# Designing a minibinder for an ArsR-family regulator

The target was an ArsR-family DNA-binding transcriptional regulator from Streptosporangiales.

Target sequence: MVTGRTFEALAHERRRQVLRILRTHDQLSAGEIAAHLSISRPTLSGHLNVLKDADLIVGERDGTTIWYRLNTSVMEDVLYLVFDLMSKEHTAVTRVEPLPCDRGASVPEAV

Starting binder: SRYWKKTLIRFKENLKIIERLIEVLKELGNKKLVKLVKKAKKAAEKNDVKEFEKLMKKIGKEAKKDPDIQIMIDTLKIFLEPQ

Backbone model:
């Protein structure tokens, strides 16, 4: 489900980089993602939590390792959400019909 | 390249989304990006992979000038990225 939390998750460049790496590599562990982005694991852990909370990635536990992958089922909805939030001309229309999928963007975000 | 050929194919499969992007860029007044995206659309329709790649790279470079536009374009690129 795409919400205002989703847009906030995408607003940070490092989180967009995580999504791109997961798109191109199917799935990766936290260590592998950190290596690709040249960032520390503690820094990455915060980003992964935000992305998981926004339903943009899925973590699957296999023993002691969590494998992360992109949640591809929501990507089209995410695109339309981002495009619509950037649109200035349709602010009044968007206000009248806030995201028919859900109330995730019920708080008007100064995005 | 095989990457850009696959990306071009996904671009063509999702022209509805590309048209929405063009509409939003027009509303934002970014005439340069409107022109670039329209040219990328024409290149994709002609299967001109080399020109399409060139235009997509220009789009990415231009998008970096505005953080909000960069979010839109980066998200599109994630969606279009081949596996």

All structures and binding effects described here were predicted by computer rather than measured.

## Binder helix 2 and the target's F83 and M86

The first variant, L28Q, strengthened the modelled interaction and became the working design. Leucine 28, in the binder's second helix, had only grazed the target's M86. Glutamine made a hydrogen bond to the backbone of that residue, although binder V24 lost its contact with target S87. An amide can donate a hydrogen bond where leucine cannot, which probably explained the gain.

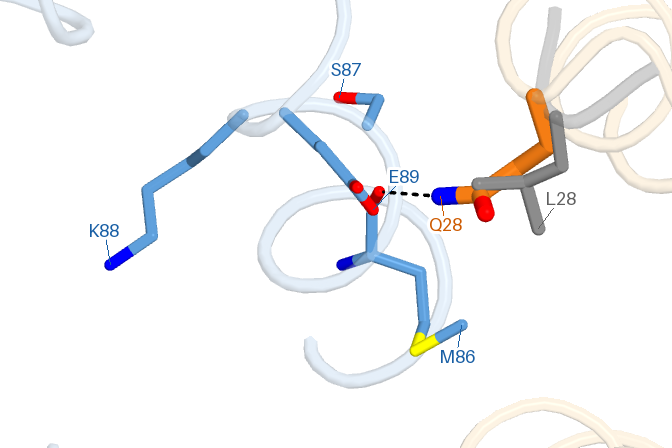
The L28Q swap near target M86, S87 and K88, with the old side chain in gray, the new one in orange and target residues in blue. Only one of the repeated predictions is pictured each time, with dashes for its possible hydrogen bonds; the description keeps to bonds found in a majority of the models.

With L21T, the modelled interaction grew stronger again, and the swap was carried forward. Both side chains lay against the target's F83. Elsewhere, binder Q28 now packed on target M86, while binder D68 and E81 lost their packing on target M86 and R23, respectively. The smaller threonine may have let the helix settle closer to the target.

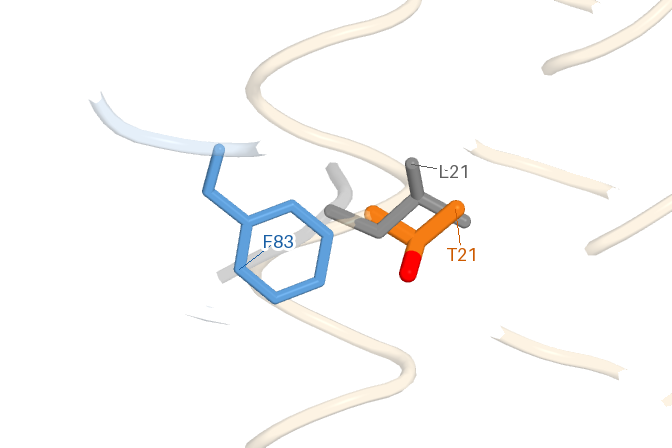
The L21T swap beside target F83.

T21I made the modelled interaction much weaker, so threonine stayed. Isoleucine still touched target F83, but farther along the helix, binder V24 lost F83 and binder Q28 stopped packing on target M86. A new hydrogen bond from binder E81 to target T24 did not compensate. Since leucine and isoleucine both fared worse than threonine, a small side chain seemed to matter more here than a hydrophobic one.

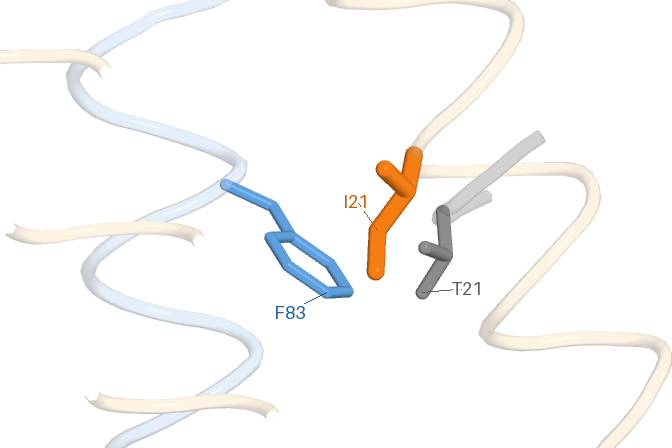
The T21I swap beside target F83.

## The binder's tail and the end of helix 2

Q83I greatly weakened the modelled interaction and was discarded. Glutamine, the binder's C-terminal residue, had rested against the target's R23. With isoleucine, no reliable bound arrangement emerged. A polar side chain may suit this charged neighbour better, but one contact hardly explained so large an effect.

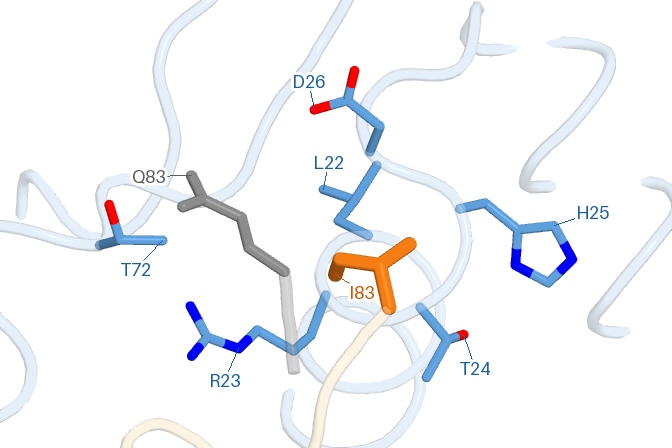
The Q83I variant laid onto the earlier design's pose, near target R23, T24 and T72.

The modelled interaction also weakened with Q28D, and the working design kept glutamine. Q28 had both packed on target M86 and hydrogen-bonded to its backbone, whereas aspartate held no consistent contact. Aspartate is shorter and normally lacks a side-chain hydrogen to donate, so the site appeared to need glutamine's reach and amide group rather than polarity alone.

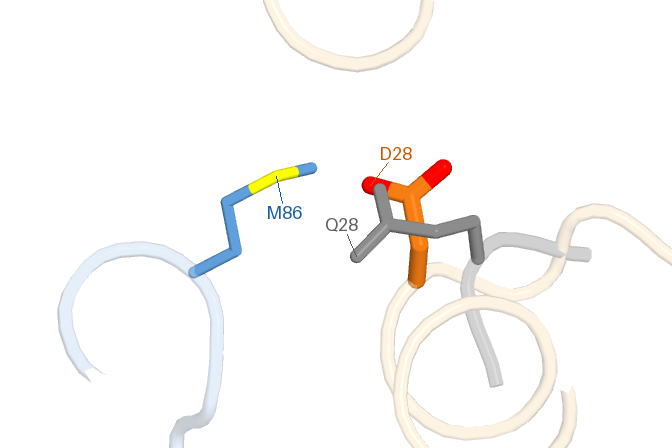
The Q28D swap near target M86.

## Binder helix 5 and the loop that follows

T75L+E81L produced a stronger modelled interaction, and both swaps entered the working design. In helix 5, threonine 75 had touched the target's L79, while leucine packed against target L10 and V82, a hydrophobic patch well matched to its side chain. In the following loop, position 81 gave up a salt bridge with target R20, kept its backbone hydrogen bond to target R23, and now packed on R23 and T24. Binder Q83 also gained a hydrogen bond to R23. Because the swaps came together, neither could be credited alone.

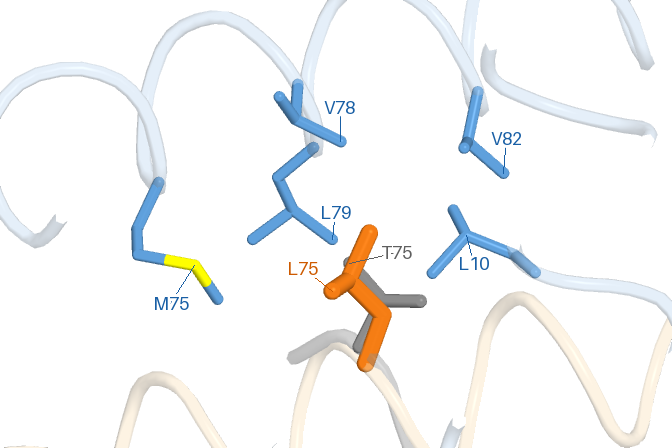
The T75L swap among target L10, L79 and V82.

After M72I, the modelled interaction was much weaker, and methionine was retained. In helix 5 it had spanned the target's V82, F83 and M86, but isoleucine reached only the latter two. Methionine's long, flexible chain probably fitted this surface in a way that a shorter, branched one could not.

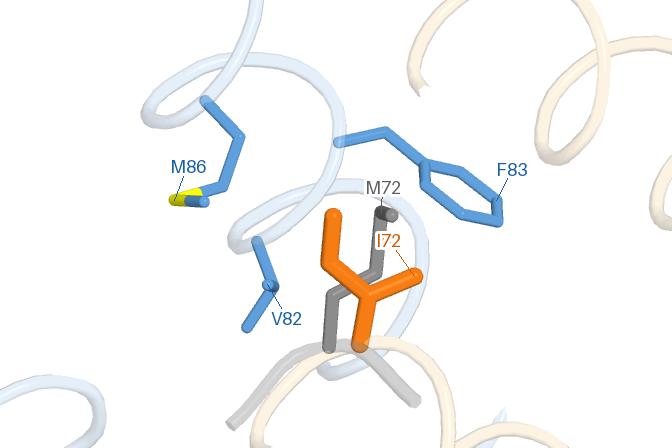
The M72I swap against target V82, F83 and M86.

F79R+Q83N weakened the modelled interaction, and neither swap was kept. Binder F79 had packed on the target's E76 and L79. Arginine lost that packing, though it hydrogen-bonded to the E76 backbone and preserved its own backbone bond to target R23. At the binder's terminus, the shorter asparagine still touched R23 but lacked glutamine's hydrogen bond. Either loss could have been responsible.

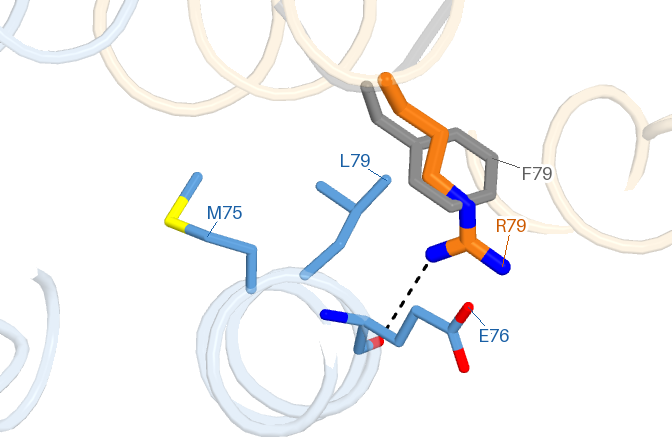
The F79R swap near target M75, E76 and L79.

## The edges of the interface

E27L left the modelled interaction essentially unchanged and was not adopted. Glutamate 27, in binder helix 2, had hydrogen-bonded to the target's S87 and K88, while leucine simply packed on S87. Packing elsewhere was reshuffled, with both gains and losses. The hydrogen bonds may have been worth little because water competes well for polar groups at the edge of an interface.

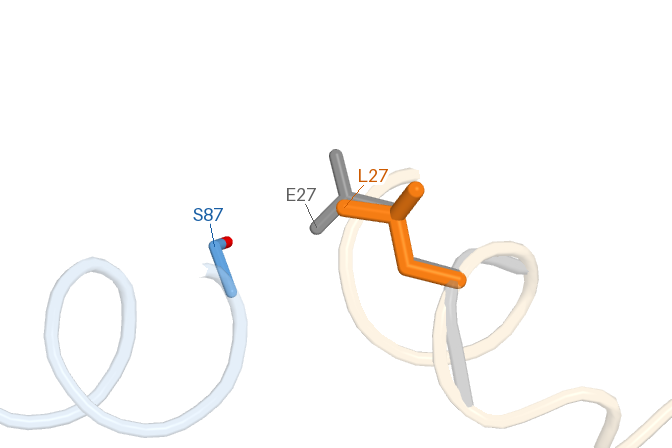
The E27L swap beside target S87, with the old binder laid onto the new pose.

L81S likewise made little difference to the modelled interaction, so leucine remained. Serine gave up the packing on target R23 and T24, and binder Q83 lost its hydrogen bond to R23. The backbone bond from position 81 to R23 survived, suggesting that this loop position contributed mainly through its main chain.

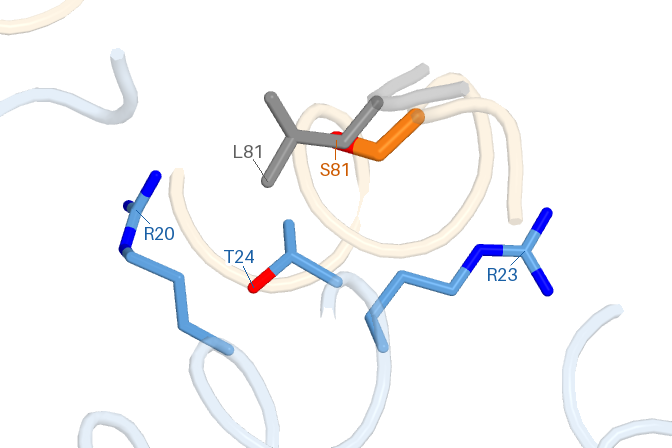
The L81S swap near target R20, R23 and T24.

With R10E, the modelled interaction became weaker, and the swap was dropped. Arginine 10, in the binder's first helix, sat near the like-charged R23 of the target, so reversing its charge might have been expected to help. Yet glutamate found no lasting partner, and binder I71 lost its packing on target R16. The contacts did not clearly explain this result.

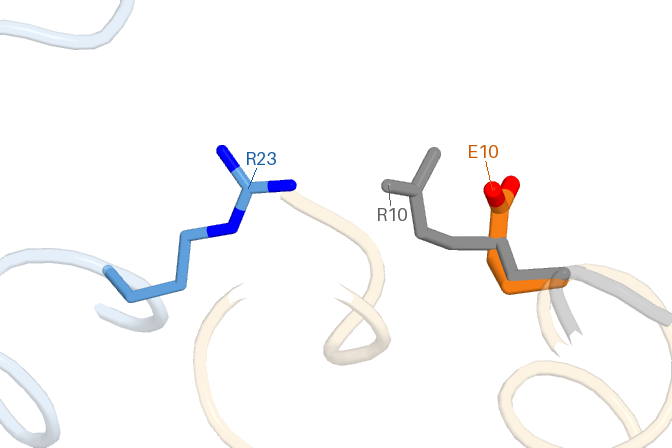
The R10E swap near target R23.

## Around the target's R16, R20 and R23

T21Y+D74W weakened the modelled interaction sharply and was set aside. Binder T21 had packed on target F83, and D74, in binder helix 5, had formed salt bridges with the target's R16 and R20. The variant could not be placed on the target with confidence. It added bulk at both sites and removed a complementary charge, and these effects could not be separated.

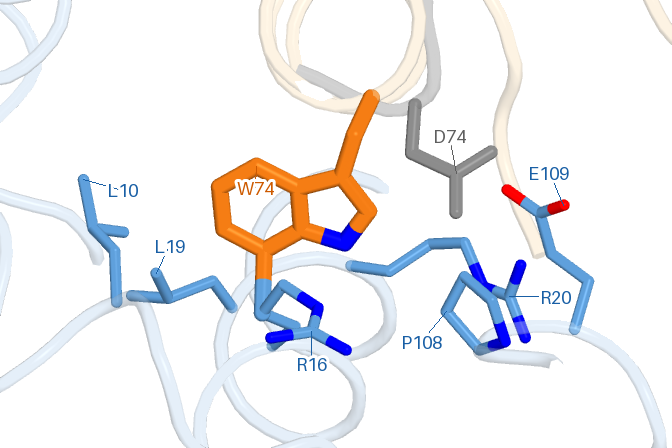
The D74W swap near target R16, L19 and R20.

A much weaker modelled interaction followed L81Y, which was also rejected. Like leucine, tyrosine packed on target R23 and T24, but the backbone hydrogen bond to R23 disappeared. Binder Q83 lost its bond to R23 too, although that had been tolerated with serine. Glutamate, leucine and serine had all preserved the backbone bond, so the large ring probably pushed the loop out of position.

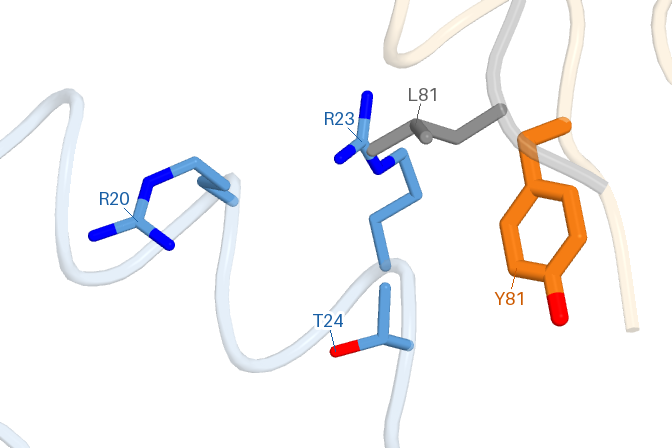
The L81Y swap near target R20, R23 and T24.

I78Y left the modelled interaction far weaker, and isoleucine was kept. In helix 5, it had nestled against the target's L19 and the arginines R20 and R23, whose aliphatic stems offer a nonpolar surface. Tyrosine kept its contacts with R23 but exchanged L19 and R20 for target L70 and M75. Neighbouring binder F79 lost its backbone bond to R23, and binder I17 and E27 also lost contacts. The ring was probably too large for the original niche.

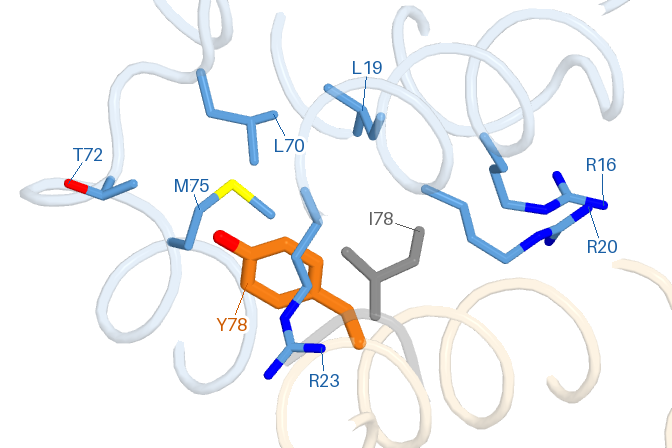
The I78Y swap among target L19, R20, R23, L70 and M75.

The modelled interaction was much weaker with D74Q, so the working design retained aspartate. Neutral glutamine could not form the salt bridges with target R16 and R20, and only brushed R16 and C101. The binder shifted, gaining some packing along helix 5 but losing contacts from I17, T21 and E27 in helix 2. This single swap suggested that the negative charge anchored the binder's position.

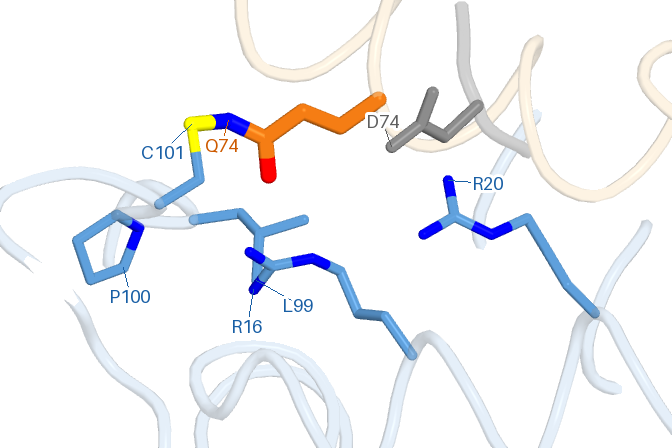
The D74Q swap near target R16, R20 and C101.

## The middle of helix 5

L76Y greatly weakened the modelled interaction and was not carried forward. Binder L76 had made only glancing contact with target L79, yet the tyrosine variant had no dependable binding pose. The contacts gave little explanation, though the ring may have disturbed the binder's own packing.

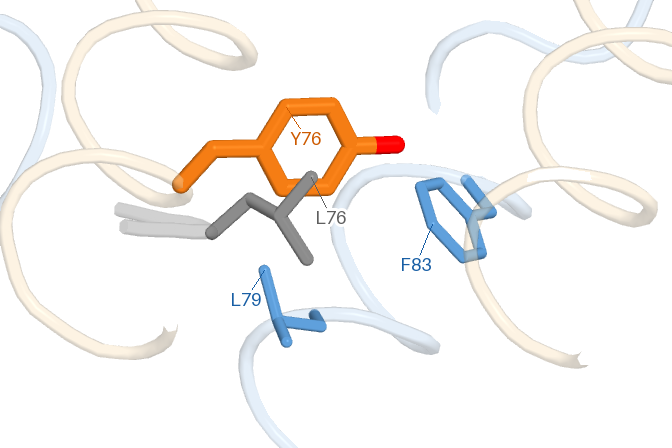
The L76Y swap near target L79 and F83.

L75I, too, made the modelled interaction far weaker and was abandoned. Leucine had packed on target L10 and V82, but its isomer yielded no trustworthy complex. Isoleucine branches at the β-carbon, next to the backbone, so shape was a likelier cause than size or hydrophobicity.

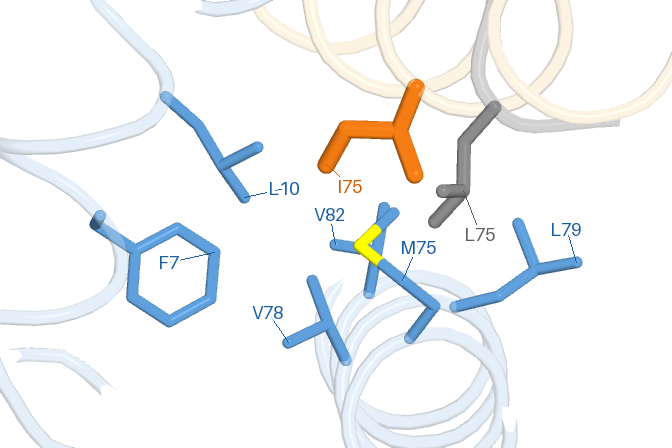
The L75I swap among target F7, L10, L79 and V82.

With L75V, the modelled interaction was again much weaker, and leucine stayed. No convincing pose replaced the one in which L75 met target L10 and V82. Valine is also β-branched, as was the original threonine, which had allowed a pose in earlier designs but touched target L79 instead. Reaching L10 and V82 seemed to call for leucine's more distant branch point.

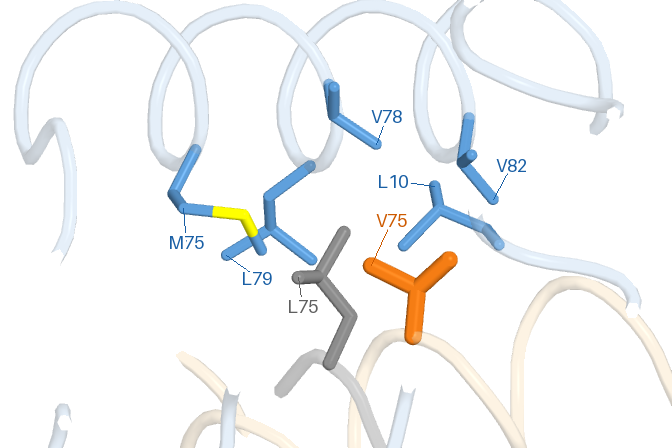
The L75V swap among target L10, L79 and V82.

## The binder's C-terminus

Q83I, now made in the working design containing L75 and L81, weakened the modelled interaction and was not kept. This time a pose was retained. Isoleucine packed on target R23 but could not reproduce glutamine's hydrogen bond, and binder E27 lost a backbone bond to target K88. The penalty was smaller than before, suggesting that the cost of a swap depended on the rest of the interface.

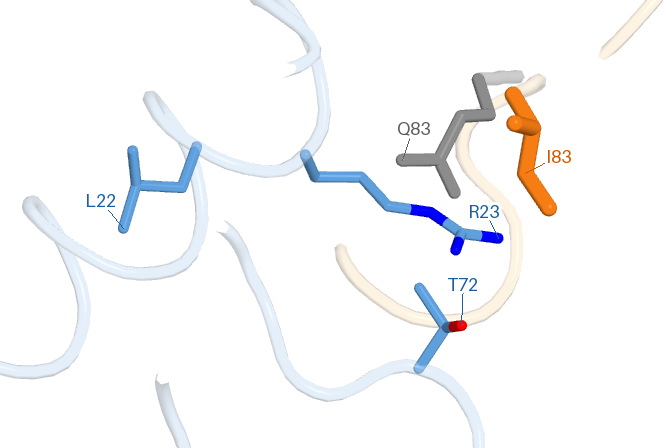
The Q83I swap near target L22, R23 and T72.

## What the target wants from a binder

The best design carried L21T+L28Q+T75L+E81L. Its modelled interaction was much stronger than that of the starting binder, and its interface was predicted with confidence.

Final binder: SRYWKKTLIRFKENLKIIERTIEVLKEQGNKKLVKLVKKAKKAAEKNDVKEFEKLMKKIGKEAKKDPDIQIMIDLLKIFLLPQ

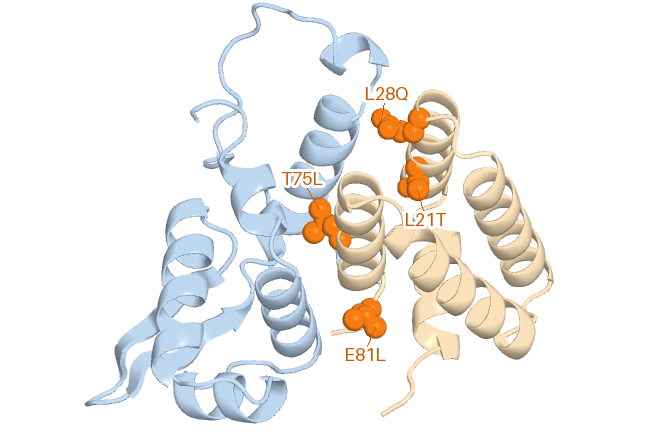
The final complex, with the target in pale blue, the binder in pale orange and the side chains that differ from the start as orange spheres.

The predictions favor closely fitted hydrophobic side chains on binder helix 5: methionine at 72 across target V82, F83 and M86, leucine at 75 against target L10 and V82, and isoleucine at 78 beside target L19, R20 and R23. They also favor aspartate at 74, paired with target R16 and R20. Binder F79 covered target E76 and L79, though it was never changed alone.

On helix 2, the predictions favor a small threonine at 21 against target F83 and glutamine at 28 to reach the M86 backbone. Binder I17, R20 and V24, along with I71 in helix 5, also made contacts but were not varied. In the tail, the preference is for an intact backbone bond from 81 to target R23 and for glutamine at 83. Position 27 tolerated leucine, and position 81 tolerated serine.

The swaps to avoid, on these predictions, are tyrosine at 76, 78 or 81, isoleucine or valine at 75, isoleucine at 21, 72 or 83, acidic residues at 10 or 28, and loss of the negative charge at 74.